Walking through the binder interface on a histidine phosphatase family protein

The surface that this binder covers is built mostly from loops of the target. It includes two arginines and two histidines, an exposed tryptophan with a lysine nearby, and a stretch containing a proline and small residues. The target is a histidine phosphatase family protein from Actinomycetota, and the sequence shown may be one domain of it. Enzymes of this family use a conserved histidine to carry phosphate during catalysis. The binder is a minibinder of 82 residues.

No laboratory measurement stands behind this account: the structures are computed, and each effect is called from how a structure prediction model rates the interface.

Target sequence: MRRLLVMRHGKSDWSTGMSDHDRPLNRRGIEAAKTMGRLLTEVGEAPDHVITSGATRAQTTAELARESGDWTAEMEVTDDLYGTGIDTVLSVVAGAPDVERLMIVGHEPVWSGLVAHLTGGAVAMKTATVAGIDLLVRDWEEAPLARSEMVFVLQPRHFAPVDP

Starting binder sequence: MAIFNLSDEEFQELKKALKEIAQELAKYLDDEDIDKIVKEILRILIKLLGLDDIFEEEVKYVDIDDFGAFLDMIKEAYREQR

Co-folded model of the target and the binder:
């Protein structure tokens, strides 16, 4: 059995003239990424490996979460998770290293579609949401045909400090 | 059943125009209102391109933070039909 963590990037900034691919996180997005990184460590869900979309907002989300959570995970960056369909995403997952817990960081609507495909569940993947999914497989190469179960959905708004 | 035929260049111009509109709207509207506008524009677009049977469910999860990535998905699906 393998655990897939499906994370959507944090909230992005529209004040710059950058391309969609290069658009950065806004302040809320930075804070949410750090919160989720720490949260996953605190609950014992820190990933062993991370594969992120090359879009700046996704890559920065992954980097901040890893740093804030003090994860030992190595990180792989690929544009195969940017603007692509579920089949391409599953191919990326199938090529993952032999680790128990894998995180992928990417985009809507593909992320909600992936969760529905694997589990039958309808989840609106708001920015910085993390869905945990158990795949009934022996290795990641089997992931495209996996029978799977949703284990949790975590969102940063439930864990943000109360504003004074 | 596409109502329009768009070249790759015309698709890129559409993506650029929608990005500029989203940037301008962000000066005046909160995220919830912008997300509604973006979603409705994309619903119209997938219908006009004959892709609503493919993206009908997906479009309801799209917001301002990923409309550009979704446009790339739409473009690839449209190219595959042509």
């Amino acid at each position: 059995m393998r655990r897939l963590l499906v994370m959507r990037h944090g909230k992005s900034d529209w004040s710059t003239g950058m391309s969609d691919h290069d658009r950065p996180l806004n302040r809320r997005g930075i804070e949410a990424a750090k919160t989720m990184g720490r949260l996953l460590t605190e609950v014992g869900e820190a990933p062993d490996h991370v594969i992120t979309s090359g879009a700046t907002r996704a890559q920065t989300t992954a980097e901040l979460a890893r740093e804030s959570g003090d994860w030992t995970a190595e990180m792989e960056v690929t544009d195969d998770l940017y603007g692509t369909g579920i089949d391409t995403v599953l191919s990326v997952v199938a090529g993952a290293p032999d680790v128990e817990r894998l995180m992928i960081v990417g985009h809507e609507p593909v992320w909600s579609g992936l969760v529905a495909h694997l589990t039958g569940g309808a989840v609106a993947m708001k920015t910085a949401t993390v869905a945990g999914i158990d795949l009934l497989v022996r290795d990641w190469e089997e992931a495209p045909l996996a029978r799977s179960e949703m284990v949790f959905v975590l969102q940063p708004r439930h864990f943000a400090p109360v504003d004074p | 059943m596409a109502i329009f035929n768009l070249s790759d260049e015309e698709f890129q111009e559409l993506k650029k125009a929608l990005k500029e509109i989203a940037q301008e709207l962000a000066k005046y509207l909160d995220d919830e209102d912008i997300d509604k506008i973006v979603k409705e524009i994309l619903r119209i677009l997938i219908k006009l391109l004959g892709l609503d049977d493919i993206f009908e469910e997906e479009v309801k999860y799209v917001d301002i933070d990923d409309f550009g990535a979704f446009l790339d998905m739409i473009k690839e699906a449209y190219r595959e039909q042509r």

In the starting model, helix 1 of the binder lies against target Trp14 through Lys19, Ala22 and Gln23. In helix 2, Asp31 forms a salt bridge with target Lys11. Glu58 and Tyr61 of helix 3, with Phe70 and Met73 of helix 4, meet target Pro109 and its neighbors. Between helices 3 and 4 runs an acidic loop, where Asp63, Asp65 and Asp66 face target Arg8, Lys11, Arg57 and the two histidines, His9 and His107. Below, each mutant is compared with the parent, meaning the best design so far.

1. The first mutant carries p.Asp66Asn, in the acidic loop. In the parent, Asp66 forms salt bridges with target Arg8 and Arg57, hydrogen-bonds to His9, His107 and the backbone of Glu108, and lies against His9, His107 and Glu108. The entry for p.Asp66Asn lists its predicted effect on binding as strongly unfavorable, so the parent is kept. The model does not settle on a position for Asn66. A likely reason is charge: asparagine is close to aspartate in size but is neutral, so it cannot form salt bridges with the two arginines.

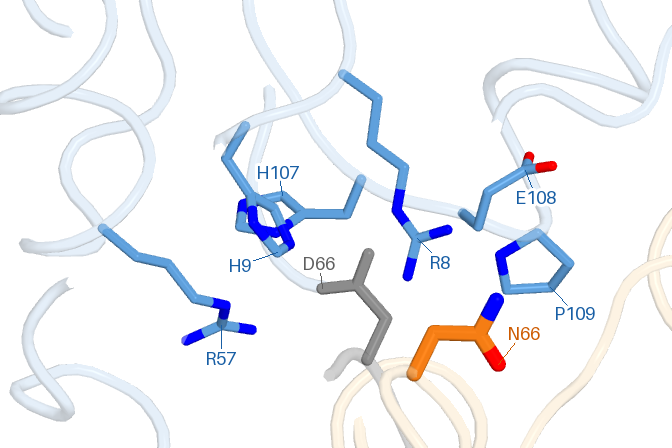
Close-up of p.Asp66Asn, with the old side chain in gray, the new one in orange, and target residues Arg8, His9, Arg57, His107, Glu108 and Pro109 in blue. Only one of the repeated predictions is pictured each time, with dashes for its possible hydrogen bonds; some don't hold up in repeat predictions, and the text doesn't count them.

2. The next mutant is p.Glu58Ala/p.Phe67Leu. Glu58, in helix 3, touches target Pro109, and Phe67, at the start of helix 4, touches target Trp14. Adding this pair to the binder should, by prediction, make binding weaker, and the parent stays. Ala58 still reaches Pro109, but Leu67 has no lasting contact with the target. Losing an aromatic contact with Trp14 may contribute, though the two mutations are not separated here.

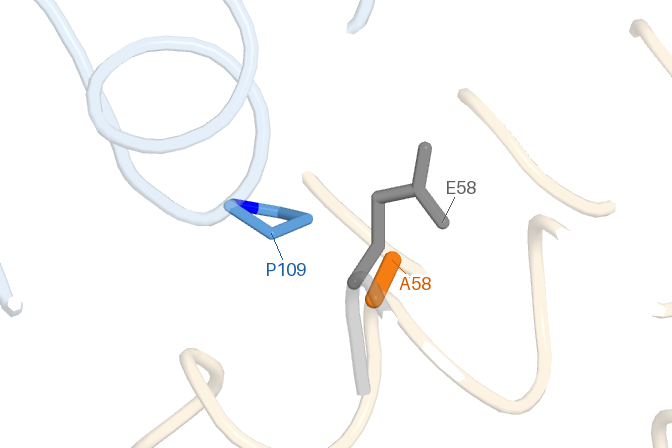
Close-up of p.Glu58Ala beside target Pro109.

3. This mutant changes four positions: p.Ile64Leu/p.Asp65Ser/p.Asp66Ser/p.Ala69Gln. Ile64 touches target Trp14. Asp65 pairs with Lys11, hydrogen-bonds to Ser12 and its backbone, touches Thr127, and uses its own backbone to hydrogen-bond to Arg23 and Arg57. Asp66 has the contacts described above, and Ala69 touches Tyr82 and His107 while its backbone bonds to Asp20. Log: this mutant against the parent, predicted much worse. It is not carried forward, and none of the four new residues has a dependable modelled position. Replacing two acids with neutral serines probably removes charge pairing with the basic target residues, but the share of each mutation is unknown.

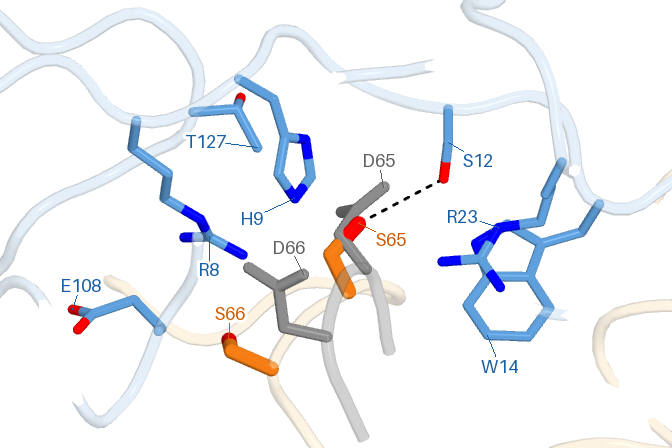
Close-up of p.Asp65Ser and p.Asp66Ser, with target residues Arg8, His9, Ser12, Trp14, Arg23, Glu108 and Thr127.

4. Here the mutant is p.Lys19Leu/p.Glu58Gln/p.Tyr61Leu/p.Asp66Glu. Lys19 touches target Trp14 and hydrogen-bonds to the backbone of Gly17 and Met18; Glu58 touches Pro109; Tyr61 touches Pro109, Ser112 and Ala124; Asp66 holds the arginines and histidines. Once this variant is considered, binding is expected to decrease greatly relative to the parent, which remains in place. Leu19 keeps only Trp14, while Gln58 and Leu61 keep Pro109. Glu66 retains both salt bridges and the histidine hydrogen bonds, but not the one to the Glu108 backbone. Glutamate's extra length may suit this site poorly, yet the contacts do not explain so large a drop, and four mutations share it.

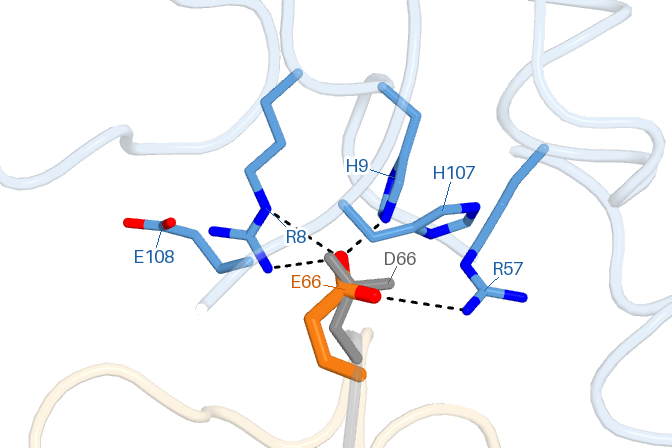
Close-up of p.Asp66Glu, with target residues Arg8, His9, Arg57, His107 and Glu108.

5. A single mutation follows, p.Ala26Val, in helix 1. Ala26 has no lasting contact with the target. The way I see it, p.Ala26Val is a predicted gain for binding, and it is carried forward into a new parent. Val26 now touches target Trp14. The likely reason is size and polarity: valine is a larger apolar side chain than alanine, and it adds contact with the tryptophan.

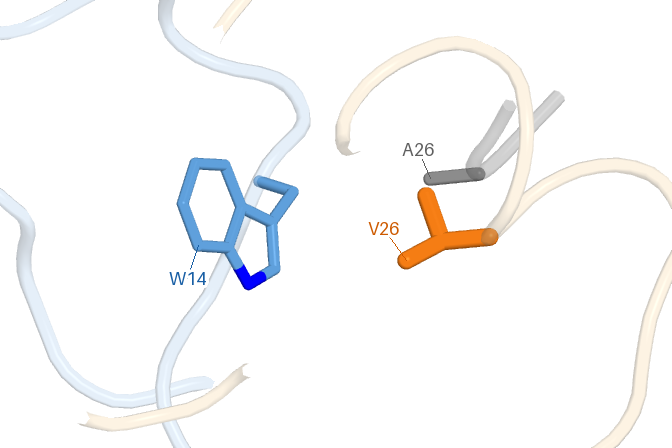
Close-up of p.Ala26Val beside target Trp14.

6. The mutant p.Asp65Gln/p.Phe67Ile returns to the loop and the start of helix 4. Asp65 has its salt bridge with target Lys11, its hydrogen bonds to Ser12 and its contact with Thr127; Phe67 touches Trp14. The sequence containing both mutations is predicted to bind the target with unchanged tightness, so the parent stands. Gln65 gives up the salt bridge but keeps the other interactions, while Ile67 loses steady contact with the target. An amide can still hydrogen-bond, which may be why losing the charge at position 65 costs little here.

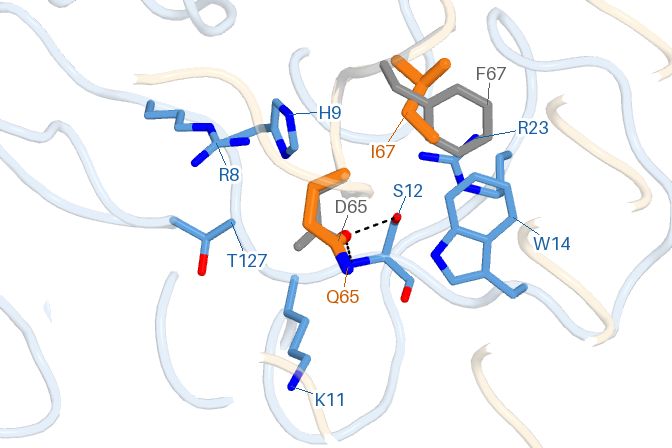
Close-up of p.Asp65Gln and p.Phe67Ile, with target residues Arg8, His9, Lys11, Ser12, Trp14, Arg23 and Thr127.

7. Next comes p.Glu58Leu/p.Phe70Met, in helices 3 and 4. Both old residues touch target Pro109. The entry for this pair lists its predicted effect on binding as null, and neither mutation is kept. Leu58 and Met70 both still touch Pro109, and the neighboring binder residue Val62 touches it as well. Swapping one set of proline contacts for another, with apolar side chains in place, plausibly leaves the balance unchanged.

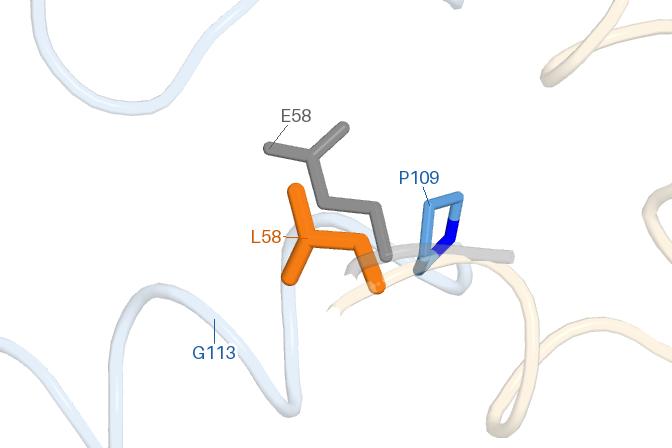
Close-up of p.Glu58Leu, with target residues Pro109 and Gly113.

8. This mutant has p.Gln23Val, in helix 1. Gln23 touches target Trp14 and hydrogen-bonds to its backbone. Adding p.Gln23Val to the binder should make binding no different, according to the prediction, and the parent is retained. Val23 makes only marginal contact with Trp14, and its side chain cannot hydrogen-bond. The lost bond therefore seems to contribute little to the predicted interface.

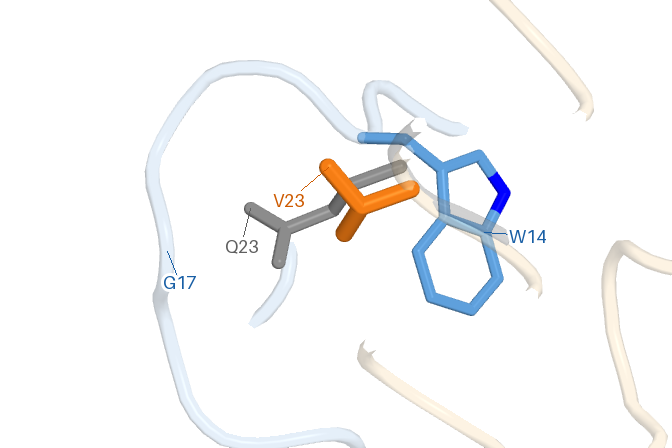
Close-up of p.Gln23Val, with target residues Trp14 and Gly17.

9. The mutant p.Lys19Met/p.Lys36Glu pairs a helix 1 position with one in helix 2. Lys19 touches target Trp14 and hydrogen-bonds to the backbone of Gly17, whereas Lys36 has no steady contact with the target. Log: p.Lys19Met/p.Lys36Glu against the parent, predicted better. Both mutations are carried forward. Met19 touches Trp14 and Asp20, and Glu36 remains without a steady target contact. An uncharged, apolar methionine may suit the tryptophan better than lysine does, but the pair was not split.

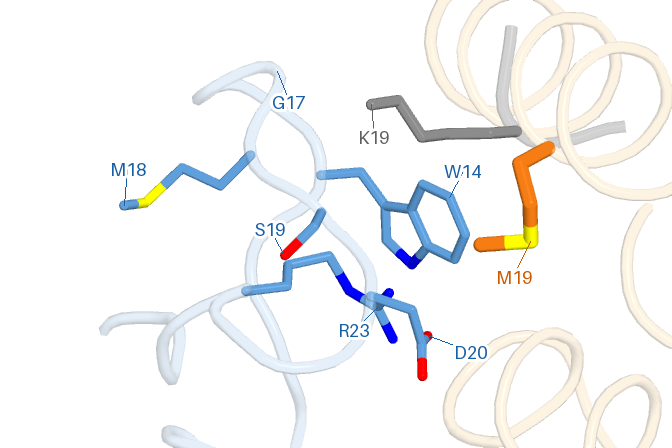
Close-up of p.Lys19Met, with target residues Trp14, Gly17, Met18, Ser19, Asp20 and Arg23.

10. Four positions change in p.Asp31Glu/p.Asp65Glu/p.Asp72Glu/p.Glu76Asn. Asp31 pairs with target Lys11; Asp65 has its Lys11, Ser12 and Thr127 interactions; Asp72, in helix 4, hydrogen-bonds to Tyr82; Glu76, further along that helix, has no steady target contact. Once this variant is considered, binding is expected to increase relative to the parent, and all four mutations are carried forward. Glu31 keeps its salt bridge. Glu65 keeps the hydrogen bonds and adds contact with Ser12, though its salt bridge with Lys11 is no longer seen. Glu72 touches Gly83 instead of bonding to Tyr82, and Asn76 gains a hydrogen bond to the Gly83 backbone. That new bond may help, but no single mutation can be credited.

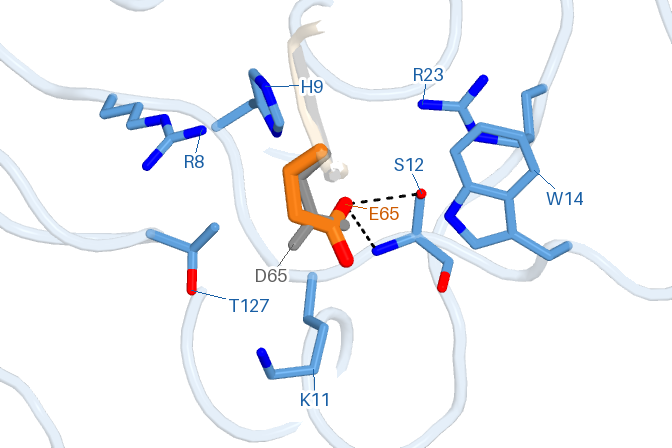
Close-up of p.Asp65Glu, with target residues Arg8, His9, Lys11, Ser12, Trp14, Arg23 and Thr127.

11. In helix 4, the mutant p.Lys75Glu reverses a charge. Lys75 has no lasting contact with the target. The way I see it, p.Lys75Glu is a predicted non-event for binding, and the parent does not change. Glu75 also lacks a steady contact. With no target residue engaged before or after, the charge probably has little to act on.

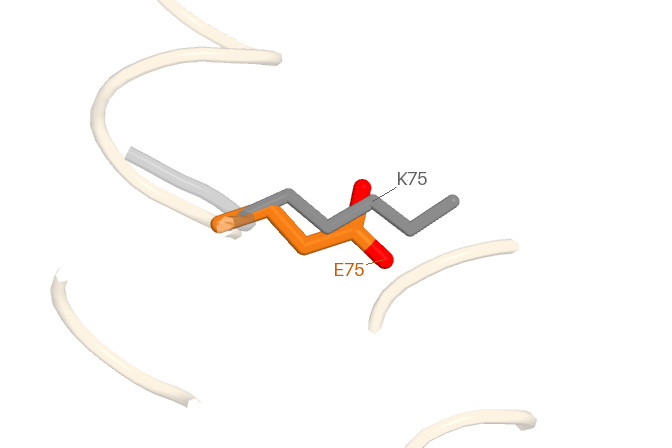
Close-up of p.Lys75Glu, where no target residue is close enough to be drawn.

12. The loop mutant p.Ile64Lys replaces an apolar residue with a charged one. Ile64 touches target Trp14. The sequence containing p.Ile64Lys is predicted to bind the target with unchanged tightness, and the parent is kept. Lys64 still touches Trp14. Its long hydrocarbon chain probably makes up for the lost isoleucine contact.

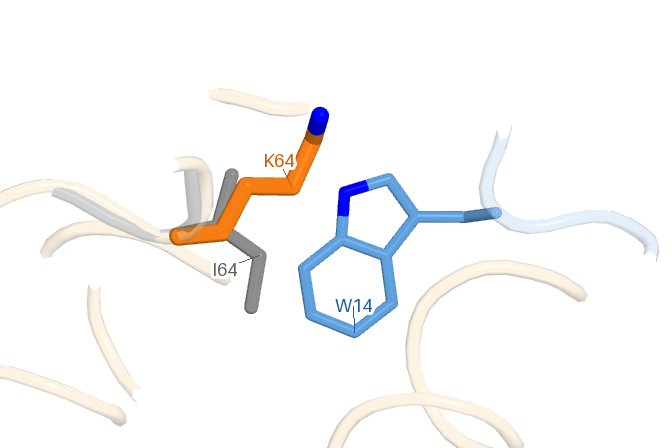
Close-up of p.Ile64Lys beside target Trp14.

13. This mutant combines p.Val26Lys/p.Glu58Thr/p.Ile64Met/p.Gly68His. Val26 and Ile64 touch target Trp14, Glu58 touches Pro109, and Gly68, in helix 4, only grazes Asp20 and Tyr82. The entry for this combination lists its predicted effect on binding as strongly unfavorable, and none of it is adopted. Lys26 hardly meets Trp14, while Thr58 and Met64 hold their contacts and His68 sits against Asp20. Elsewhere, Met19 loses Asp20, Ala22 loses Trp14, and the Ala69 backbone loses its bond to Asp20. Putting a charge where valine met the tryptophan may be part of the problem, but the mutations are not isolated.

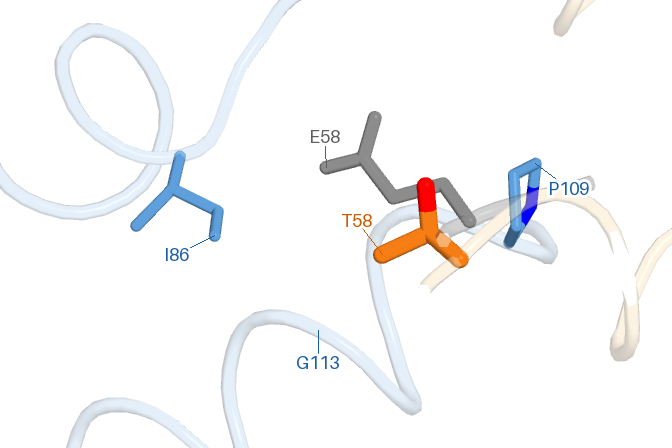
Close-up of p.Glu58Thr, with target residues Ile86, Pro109 and Gly113.

14. The mutant p.Glu31Asp/p.Glu58Trp/p.Asp63Trp/p.Asn76His touches four regions. Glu31 pairs with target Lys11, Glu58 touches Pro109, Asp63 forms a salt bridge with Arg8, and Asn76 hydrogen-bonds to the Gly83 backbone. Adding these mutations to the binder should, by prediction, make binding much weaker, so the parent remains. Asp31 keeps its salt bridge, and Trp58 spreads over Ile86, Pro109, Val110 and Gly113. Trp63 has only faint contacts, His76 loses the hydrogen bond, and Met73 loses Pro109 and Val110. Tryptophan cannot replace the negative charge that Asp63 offers Arg8, which may matter, though the blame remains shared.

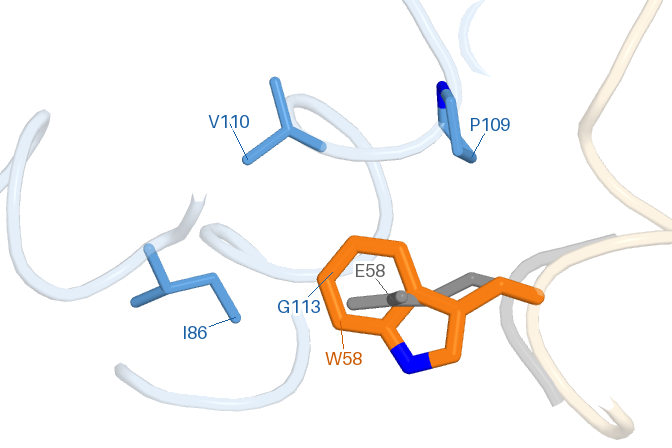
Close-up of p.Glu58Trp, with target residues Ile86, Pro109, Val110 and Gly113.

15. Helices 1 and 3 change together in p.Gln23Glu/p.Glu58Leu. Gln23 hydrogen-bonds to the backbone of target Trp14, and Glu58 touches Pro109. Log: p.Gln23Glu/p.Glu58Leu against the parent, predicted equivalent. The parent is unchanged. Glu23 touches Trp14 without the hydrogen bond, and Leu58 stays on Pro109. Small gains and losses at neighboring residues accompany this, and they may simply offset one another.

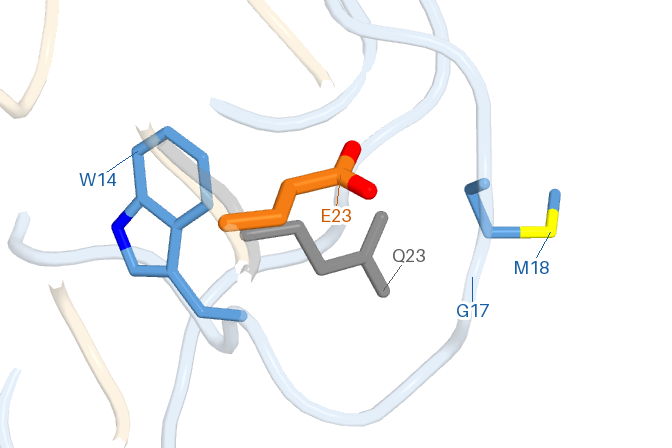
Close-up of p.Gln23Glu, with target residues Trp14, Gly17 and Met18.

16. The mutant p.Tyr61Arg/p.Asp63Ser/p.Glu65Met/p.Asp66Ala alters the end of helix 3 and the whole acidic loop. Tyr61 touches target Ser112, Val123 and Ala124; Asp63 pairs with Arg8; Glu65 bonds to Ser12; Asp66 pairs with Arg8 and Arg57 and bonds to both histidines. Once this variant is considered, binding is expected to decrease greatly relative to the parent, which is kept. No reliable position is modelled for any of the four new residues. Removing three acids probably strips away the charge that faces the arginines, although the mutations cannot be ranked.

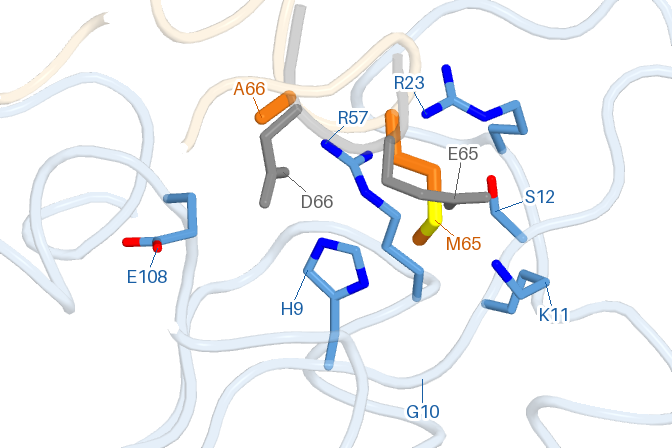
Close-up of p.Glu65Met and p.Asp66Ala, laid onto the earlier design's pose, with target residues His9, Gly10, Lys11, Ser12, Arg23, Arg57 and Glu108.

17. The single mutation p.Tyr61Ser replaces a large aromatic residue with a small polar one. Tyr61 touches target Ser112, Val123 and Ala124. The way I see it, p.Tyr61Ser is a predicted non-event for binding, and the parent stays. Ser61 touches only Pro109. The tyrosine's broader contact therefore seems to add little to the predicted interface.

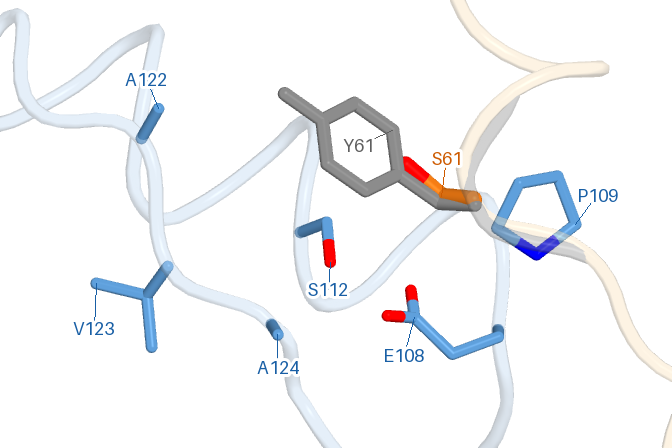
Close-up of p.Tyr61Ser, with target residues Glu108, Pro109, Ser112, Ala122, Val123 and Ala124.

18. The mutant p.Met19Lys/p.Asp63Tyr restores the starting residue at position 19 and changes the loop. Met19 touches target Trp14 and Asp20, and Asp63 forms a salt bridge with Arg8. The sequence containing both mutations is predicted to bind the target far more loosely, and neither is adopted. The model places neither new side chain reliably. Since lysine was already present at position 19 in the start, the loss of Asp63's negative charge is a reasonable suspect, but the pair was not separated.

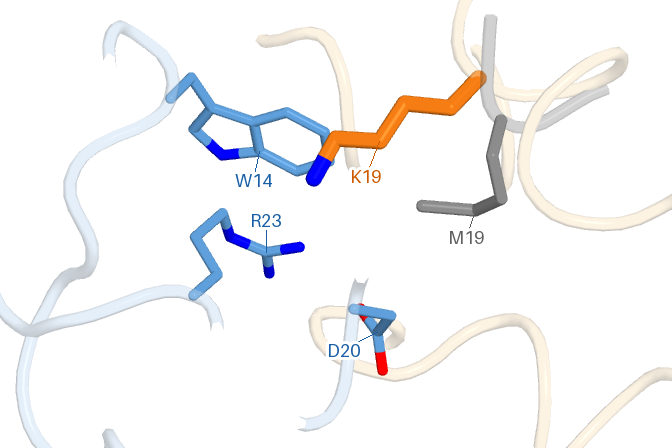
Close-up of p.Met19Lys, laid onto the earlier design's pose, with target residues Trp14, Asp20 and Arg23.

The overall best is the parent established by mutant 10. It carries p.Lys19Met/p.Ala26Val/p.Asp31Glu/p.Lys36Glu/p.Asp65Glu/p.Asp72Glu/p.Glu76Asn, and its predicted binding is far better than that of the start.

Final binder sequence: MAIFNLSDEEFQELKKALMEIAQELVKYLDEEDIDEIVKEILRILIKLLGLDDIFEEEVKYVDIEDFGAFLEMIKNAYREQR

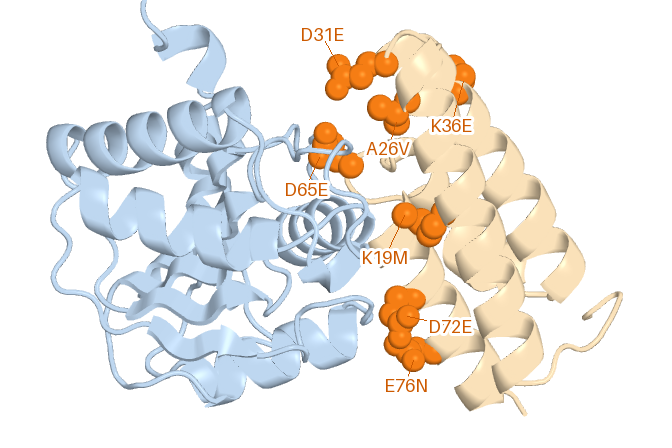
The whole final complex, with the target in pale blue, the binder in pale orange, and the side chains that differ from the start as orange spheres.

What does this target want from a binder? The predictions most clearly favor aspartate at position 66, facing target Arg8, Arg57, His9 and His107. Asparagine alone is predicted to cost a great deal, and serine, alanine and even glutamate appear only in mutants that fall far behind. Aspartate at 63, paired with Arg8, also looks worth keeping, although its replacements were never tested alone. Position 65 seems to need a side chain that can hydrogen-bond to Ser12: aspartate, glutamine and glutamate all keep that bond, while serine and methionine occur only in poor combinations.

Around target Trp14, the predictions favor apolar side chains on helix 1. Valine at 26 is supported by a mutation tested alone; methionine at 19 is supported only as part of a pair. Positions 23 and 64 are more forgiving, since valine at 23 and lysine at 64 each leave the prediction level.

Near Pro109, position 58 accepts leucine without predicted gain, and position 61 accepts serine. Larger contact there is no guarantee of improvement. In helix 4, glutamate at 72 and asparagine at 76 belong to a favorable group, but their separate value is unknown. Above all, the predictions advise against neutralizing Asp66, and they urge caution about removing the other loop acids or placing a charge at position 26.